# Recognizing a Selenomonas DUF2922 protein with an antibody Fv

A surface where nonpolar side chains sit beside polar backbone and charged groups poses a double problem: a binder must cover the hydrocarbon while replacing the hydrogen bonds that the polar groups made with water. Such a site, formed by helices, strands and loops, was the subject here. It lay on a DUF2922 domain-containing protein from Selenomonas, of which the sequence may represent one domain.

Target: MKTLKMVFTLEAGGNITYSLNDPKEGLTRKEVTDVMQTMLDKKAVESAGEIATAIKDAYIYDASRLELE

Starting Fv: VH: QVQLQESGPGLVKPSETLSLTCTVSGYSKEDGYNLGWIRQPPGKGLEWIGSIILPLSTQYNPSLKTRVTISVDTSKNQFSLKLSSVTAADTAVYYCARLEPRFSYDTDSYYWYFDIWGQGTMVTVSS VL: QSALTQPPSASGSPGQSVTISCTGTSSDVGYGEYISWYQQHPGKAPKLMIYEGSKRPSGVPDRFSGSKSGNTASLTVSGLQAEDEADYYCSSYDDNDRIVFGGGTKLTVL

Predicted complex (target, then binder):
């Protein structure tokens, strides 16, 4: 199962990660960071009243379950 | 102000494809293209069909996933819903609604809620 | 995912308070802060009344309030008015981040 991870730096330091399931196939880093920048510009990323101020990372987390016999 | 309007045929024959369009007006380029489709059979509750979070993701209700496609034409600010192989069980009012993102600290996940809804369009599946 | 359970109906007289519950499984208890509530009058689209468990969008009167206790989220409507007669739906997420709605509660103002 694939999950998009969008990692932001908070104003006081520390990080916040947004996760989004079923990312589009062939999603580019620029497509993701453009959306993340828009979220920062709108101040739409916060944790407990602390606003995110920078993009730290963006990646696809891909994990699977192997069924045992 | 952002406004949503559903359109499409009100009558669809069984086994055919239901096709609806949601037209978005009042959108600025700084708004995301985040929209969900929800349906409500007559006298019944709300059922989420799927959502598009452009360009990042398209998500579908698992019970409908094999039959549903959601897409967007950003040049026309139009979102489309296609539901194939319809039966009488697909008779419902179909809504489009804007998703507004929120972060959950406890689960490190996006949480979405529908802050603006279209008026809905009734689709009847009948011979 | 476990369904969100709402009573099918609730009622009160003008000026009274009524509380509508939305109960998940124990795995859904953490979703109480992510509960949204929608009001739907007959023949109309749903309208967002509460998000993030207790926040009100602009234009929603403060007589509508949301709260959580244990694995139950609640919508309380105080100072009931005739126009509050509507269906009310809670919504949250399942374990796969998919949107789910409760079955709805028909609120009658007597």
């Amino acid at each position: 199962m694939k999950t998009l991870k969008m990692v932001f730096t908070l104003e006081a330091g520390g990080n916040i990660t947004y996760s989004l399931n079923d990312p589009k196939e062939g999603l580019t880093r620029k497509e993701v960071t453009d959306v993340m920048q828009t979220m920062l510009d709108k101040k739409a990323v916060e944790s407990a009243g602390e606003i995110a101020t920078a993009i730290k990372d963006a990646y696809i987390y891909d994990a699977s379950r192997l069924e045992l016999e | 102000q952002v406004q949503l309007q559903e359109s499409g045929p009100g009558l669809v024959k069984p086994s055919e494809t239901l096709s609806l369009t949601c037209t978005v007006s009042g959108y600025s380029k700084e708004d995301g293209y985040n929209l969900g489709w929800i349906r409500q059979p007559p006298g019944k509750g709300l059922e989420w069909i799927g959502s598009i979070i452009l360009p990042l993701s398209t998500q579908y209700n698992p019970s409908l996933k094999t039959r549903v496609t959601i897409s967007v034409d950003t040049s026309k600010n139009q979102f489309s819903l296609k539901l194939s192989s319809v039966t009488a069980a697909d008779t419902a009012v179909y809504y489009c609604a804007r998703l507004e993102p929120r972060f959950s600290y406890d689960t490190d996940s996006y949480y979405w809620y529908f802050d603006i809804w279209g008026q809905g369009t009734m689709v009847t599946v009948s011979s | 995912q476990s369904a969100l359970t709402q009573p099918p109906s609730a009622s009160g007289s003008p000026g009274q308070s009524v509380t509508i519950s939305c109960t998940g499984t124990s795995s859904d208890v953490g979703y109480g802060e992510y509960i949204s509530w929608y009001q739907q009058h007959p023949g109309k689209a749903p309208k967002l009344m509460i998000y993030e468990g207790s926040k009100r969008p602009s234009g929603v009167p403060d007589r509508f309030s949301g709260s959580k206790s244990g694995n139950t989220a609640s919508l309380t409507v105080s100072g009931l008015q005739a126009e509050d007669e509507a269906d009310y739906y809670c919504s949250s997420y399942d374990d796969n981040d998919r949107i789910v709605f409760g079955g709805g509660t028909k609120l009658t103002v007597l």

All structures and binding effects came from computation, not from measurement. At each step a script made substitutions in the parent, the best design up to then. Numbering is sequential along each chain. Binder residues are marked VH or VL, and unmarked residues belong to the target.

## CDR-H2 and the nonpolar patch

Step 1 changed L to H at position 56 and Y to W at position 110 of VH. The leucine had nestled among L4, M6, L20, L27, V32 and V35, with a backbone hydrogen bond to K24, and the tyrosine's backbone had paired with S19. The variant ranked far lower, and no reliable complex emerged. A polar ring may have suited the nonpolar patch poorly, though the tryptophan could have contributed.

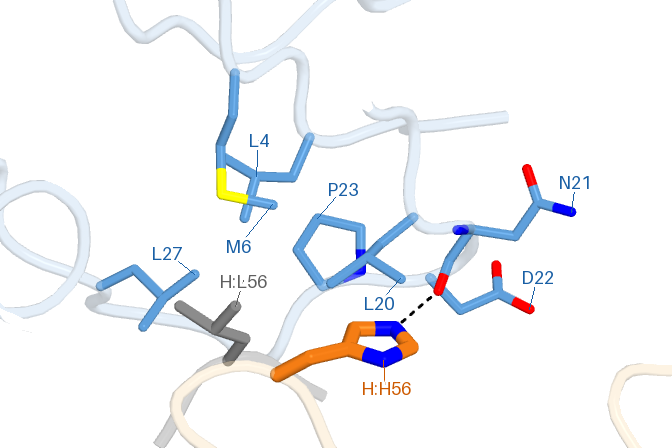
VH L to H at position 56, with the old side chain gray, the new one orange, and target residues including L4, M6, L20 and L27 blue. Each close-up shows one of several predicted models, with close polar atoms joined by dashes; some don't hold up in repeat predictions, and the text doesn't count them.

In step 2, VH received E to L at position 30, L to T at position 56 and F to H at position 103. The old residues had, respectively, made a backbone hydrogen bond to K42, occupied the patch and rested on Y18. Predicted binding was far worse, with the placement uncertain. Both threonine and histidine offered less nonpolar surface, a possible cause.

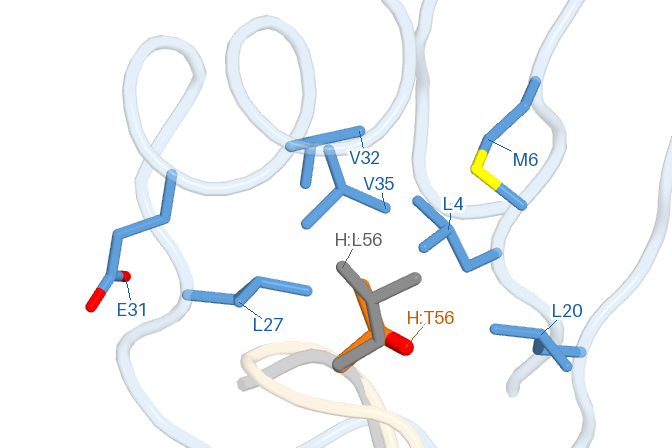
VH L to T at position 56, shown with L4, M6, L20, L27, V32 and V35.

Step 3 paired I to M at position 53 with L to I at position 56 in VH, where the old side chains shared contact with L20. This design ranked far lower and lacked a dependable binding geometry. Isoleucine branches closer to the backbone than leucine, so shape may have mattered, but the methionine was not tested alone.

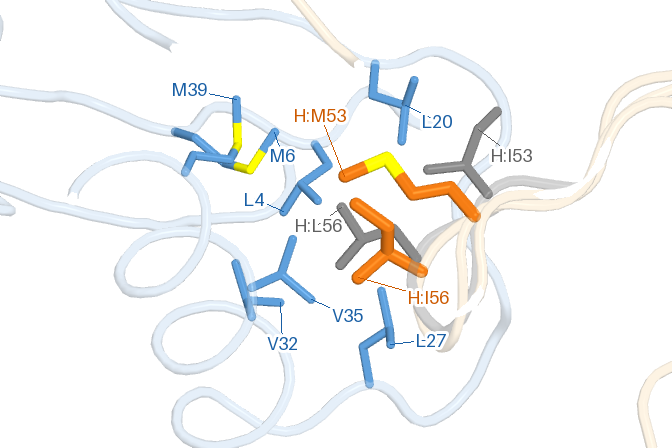
VH L to I at position 56 and I to M at position 53, near L4, M6, L20, V35 and M39.

## The strand and its flanks

Step 4 introduced S to N at position 57 and F to V at position 103 in VH. The serine had touched L20 and hydrogen-bonded to the backbone of N21 and D22, while the phenylalanine lay against Y18. The pair was predicted to bind better and became the parent.

VH N57 kept the bond to N21, and VH V103 reached I16, Y18 and V45. Elsewhere, VH E100 formed a salt bridge with K42, VH R102 met A44 and VH W112 met Y18. The smaller valine perhaps let CDR-H3 settle closer.

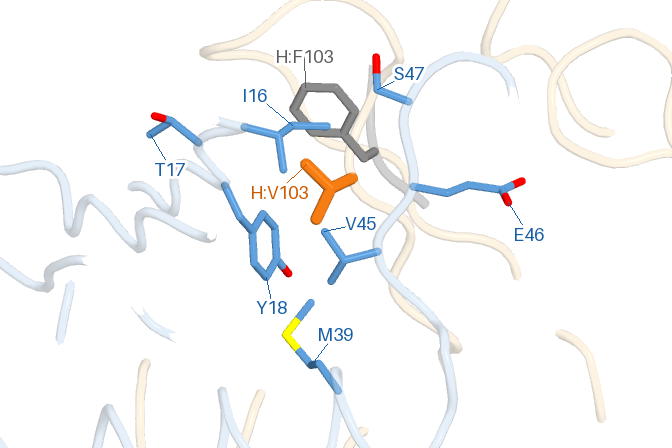
VH F to V at position 103, beside I16, Y18 and V45.

Step 5 took the same VH sites, with N to A at position 57 and V to Y at position 103, replacing the N21 partner and the valine among I16, Y18 and V45. The design ranked lower. VH A57, I53 and Y110 now touched L20, and VH Y103 contacted I16, Y18, E46 and S47, with a backbone hydrogen bond to Y18. These gains may not have offset losing the N21 bond and the contact of VH W112 with Y18.

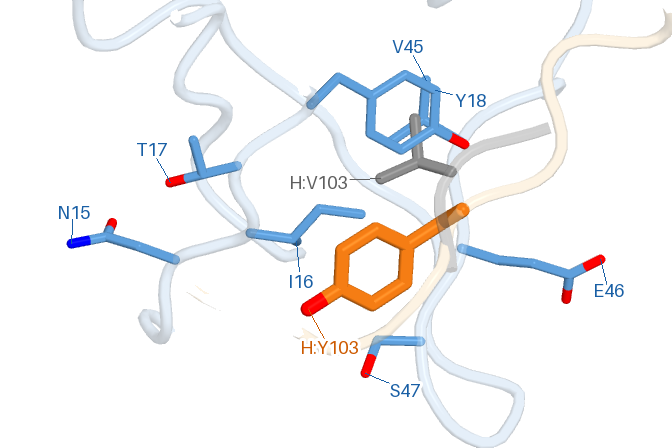
VH V to Y at position 103, with I16, Y18, E46 and S47.

In step 6, VH took D to Y at position 31, where the aspartate only grazed K42, and N to Q at position 57, the N21 partner. The prediction was for worse binding. The tyrosine brushed T38, while the glutamine kept the N21 bond and added L20. These contacts did not explain the decline.

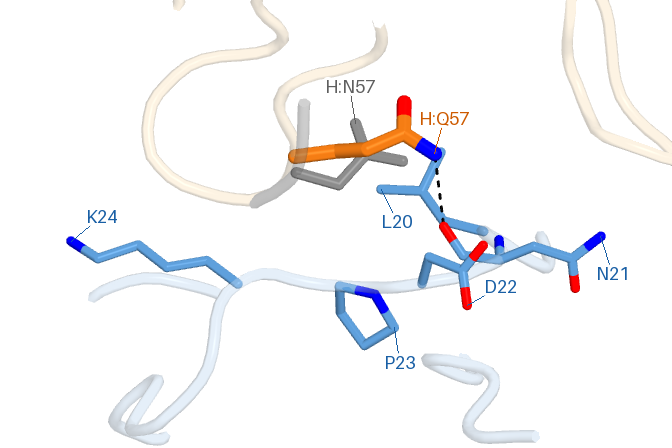
VH N to Q at position 57, alongside L20, N21 and D22.

Step 7 combined N to M at position 57 with V to I at position 103 in VH, again replacing the residues facing N21 and the I16, Y18 and V45 cluster. It ranked far lower, and the Fv could not be placed reliably. Methionine's length or the extra bulk of isoleucine may have crowded the interface.

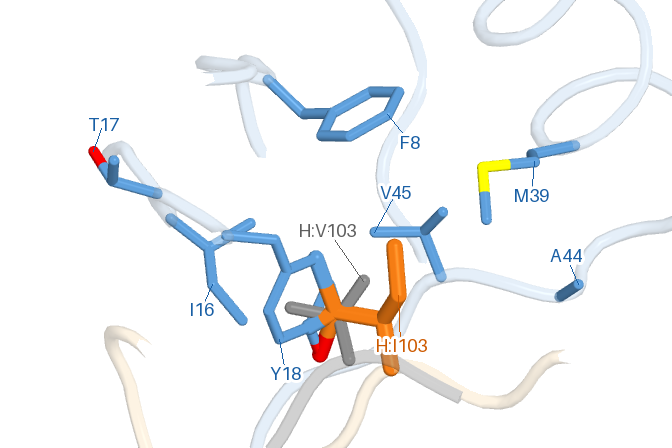
VH V to I at position 103, near I16, Y18 and V45.

## The rim and the light chain

Step 8 made T to R at position 58 of VH, which had no persistent target contact, and K to I at position 55 of VL, which had a salt bridge with E46. The variant was predicted to bind worse. Neither new residue engaged the target steadily, and VH R102 left A44. The lost charge pair was a plausible cause.

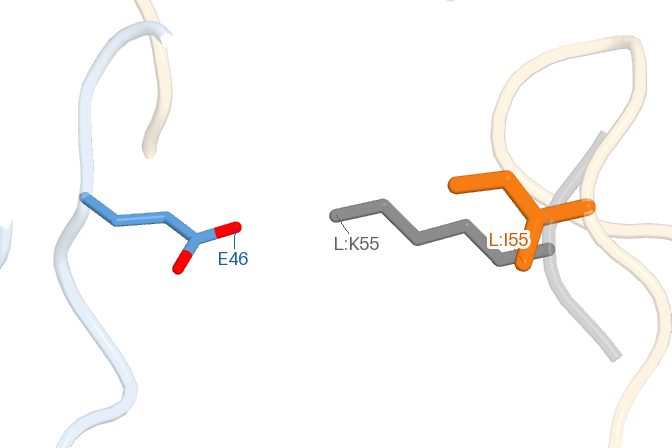
VL K to I at position 55, shown with E46.

Step 9 brought L to W at position 56 and N to H at position 57 in VH, plus D to Q at position 97 in VL. The leucine had sat in the patch, and the other two had hydrogen-bonded to N21. The ranking fell far below the parent's, with no trustworthy complex. Adjacent rings may have been too bulky for this part of CDR-H2.

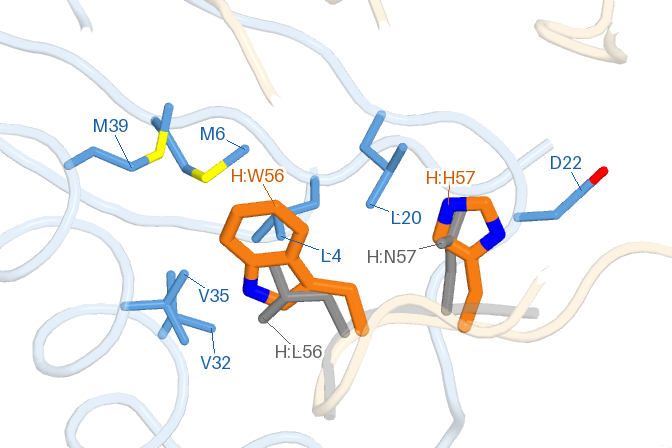
VH L to W at position 56 and N to H at position 57, near L4, M6, L20, D22 and V35.

Step 10 altered VL with N to Q at position 96 and D to N at position 97. The asparagine had skimmed N21 and the aspartate had hydrogen-bonded to it. Predicted binding was essentially unchanged, and the parent was kept. VL Q96 made a backbone hydrogen bond with N21, while VL N97 only brushed S19 and N21, so one bond apparently stood in for another.

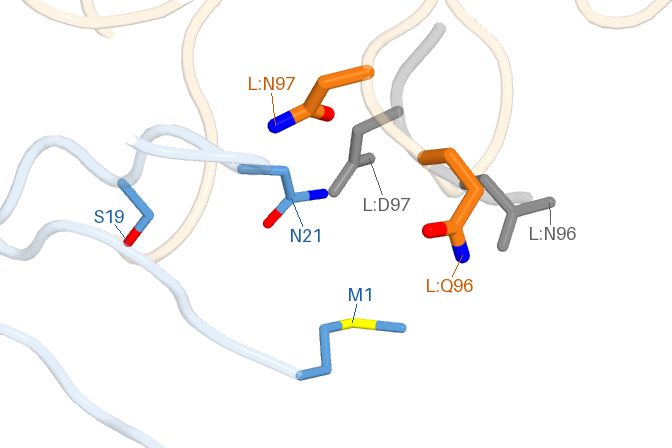
VL D to N at position 97 and N to Q at position 96, with S19 and N21.

## The CDR-H2 backbone and its neighbors

Step 11 changed P to G at position 55, N to A at position 57 and V to Y at position 103 in VH. The proline had leaned on E31, the asparagine had bonded to N21, and the valine had touched I16, Y18 and V45. This variant ranked higher and became the parent.

The Fv shifted on the target. VH G55 made a backbone hydrogen bond to K24, VH T58 paired backbones with D22, VH A57 and I53 touched L20, and VH Y103 lay on Y18. VH L56 let go of M6 and L20, and the salt bridge of VH E100 with K42 disappeared. Only the glycine distinguished this design from step 5, so it made the difference in this setting. Removing proline's ring probably freed the loop to align with the target's backbone.

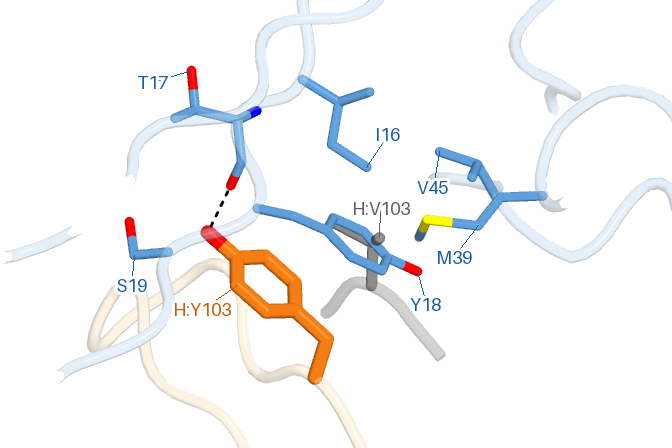
VH V to Y at position 103, near I16, Y18 and S19.

Step 12 joined L to D at position 56 of VH with N to Q at position 96 of VL. The leucine had contacted L4, L27, V32 and V35, and the asparagine had lightly touched N21. The variant was predicted to bind far worse and had no well-defined placement. Since the glutamine had been tolerated in step 10, the likelier cause was a charge in nonpolar surroundings.

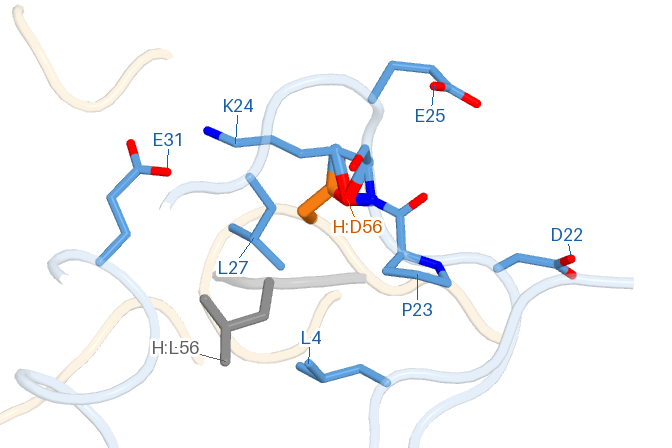
VH L to D at position 56, with L4, K24, L27 and E31.

In step 13, VH received L to I at position 54, which had touched M39, and Y to T at position 110, which had covered Y18, S19 and L20. The design ranked far lower. The isoleucine merely grazed V35, and the threonine hydrogen-bonded to the S19 backbone. VH L56 regained M6 and L20 but lost L27, and VH D31 made a backbone hydrogen bond to K42. The bonds from VH G55 to K24 and VH T58 to D22 vanished, suggesting that CDR-H2 had slipped out of alignment.

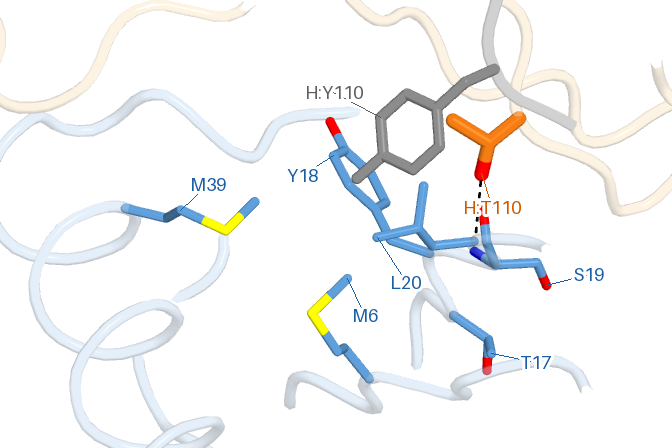
VH Y to T at position 110, beside Y18, S19 and L20.

Step 14 made A to Y at position 57 and Q to T at position 59 in VH. The alanine had rested on L20 and the glutamine had bonded to the N21 backbone. Far worse binding was predicted, without a dependable structure. Tyrosine probably needed more room than this site offered.

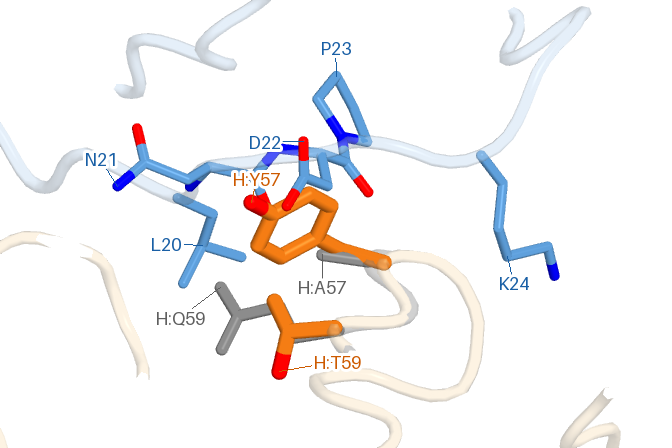
VH A to Y at position 57 and Q to T at position 59, laid onto the parent's pose near L20, N21 and D22.

Step 15 combined L to M at position 56 with Y to W at position 110 in VH, replacing the patch leucine and the ring over Y18, S19 and L20. It ranked far lower, and its geometry remained uncertain. Both substitutions preserved chemical class, which hinted that exact shape mattered at one or both sites.

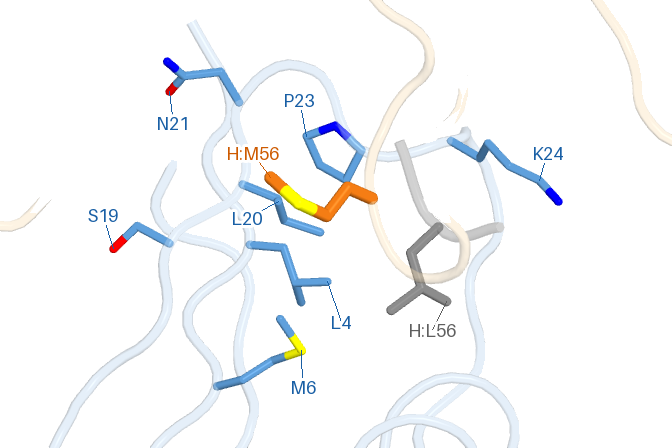
VH L to M at position 56, laid onto the parent's pose with L4, M6, L20 and K24.

Step 16 introduced G to A at position 55 of VH and D to N at position 97 of VL, whose old residues had hydrogen-bonded to K24 and N21, respectively. The variant was predicted to bind worse. The alanine retained the backbone bond, but the asparagine barely reached N21. Unlike in step 10, no replacement bond appeared, although the added methyl may also have strained CDR-H2.

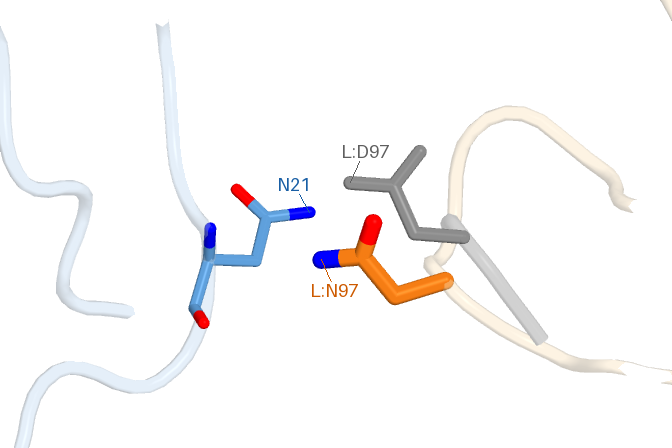
VL D to N at position 97, next to N21.

Step 17 changed L to F at position 54 and Q to S at position 59 in VH, where the old residues had met M39 and the N21 backbone. The design ranked higher and became the parent. VH F54 lay against V35, and VH S59 touched and hydrogen-bonded to D22. VH L56 added E31, VH Y105 hydrogen-bonded to Y18, and VL R98 met N21, while VL D97 lost its N21 bond. The ring may have covered the helix better, and the short hydroxyl side chain may have suited D22.

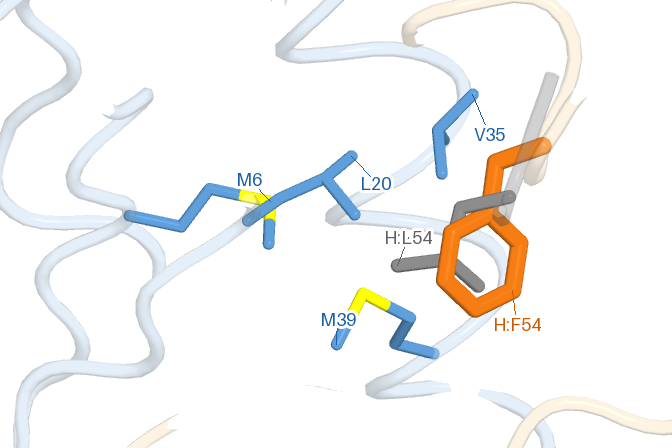
VH L to F at position 54, near V35 and M39.

Step 18 made G to L at position 55 and L to S at position 56 in VH. The glycine had bonded to K24, and the leucine had contacted L4, L27, E31, V32 and V35. Predicted binding was far worse, and no credible complex resulted. Moving the leucine back one position presumably crowded the loop and left the patch poorly filled.

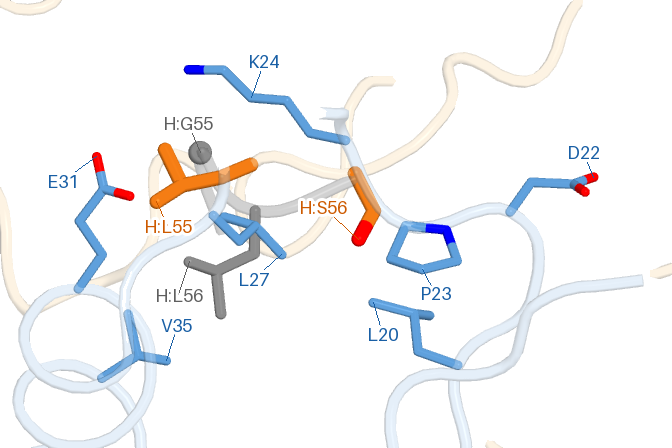
VH L to S at position 56 and G to L at position 55, with K24, L27, E31 and V35.

## The interface as a whole

The best design came from step 17. It carried VH F54, G55, A57, S59 and Y103, ranked far higher than the starting Fv, and had a confidently modelled interface.

Final Fv: VH: QVQLQESGPGLVKPSETLSLTCTVSGYSKEDGYNLGWIRQPPGKGLEWIGSIIFGLATSYNPSLKTRVTISVDTSKNQFSLKLSSVTAADTAVYYCARLEPRYSYDTDSYYWYFDIWGQGTMVTVSS VL: QSALTQPPSASGSPGQSVTISCTGTSSDVGYGEYISWYQQHPGKAPKLMIYEGSKRPSGVPDRFSGSKSGNTASLTVSGLQAEDEADYYCSSYDDNDRIVFGGGTKLTVL

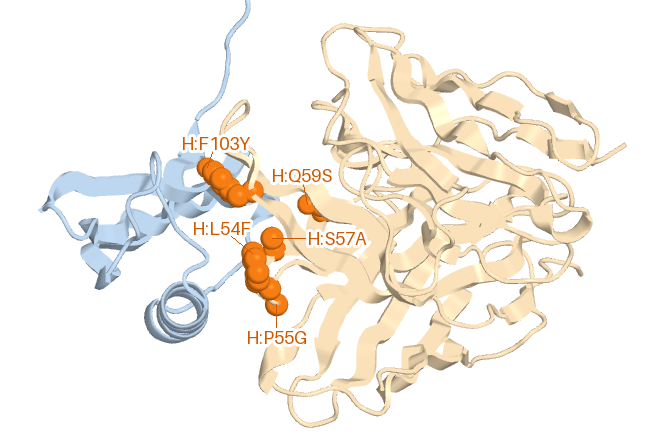
The final complex, with the target pale blue, the binder pale orange and side chains differing from the start as orange spheres.

The predictions favored leucine at VH position 56, set among L4, L27, V32 and V35. Every variant replacing it ranked far lower, although each carried other substitutions too. Around it, they favored nonpolar VH I53 on L20 and VH F54 on V35, flexible glycine at VH position 55, and a compact side chain at VH position 57. This arrangement accommodated backbone hydrogen bonds to K24 and D22.

Along the strand, the favored design placed VH Y103, Y105 and Y110 against Y18, and answered the charge of D22 with the hydroxyl of VH S59 and a salt bridge from VL R98. The predictions argued against polar, charged or differently shaped residues at VH position 56, long or bulky ones at VH position 57 and, more tentatively, replacing VH Y110 or removing a polar contact at the rim without supplying another.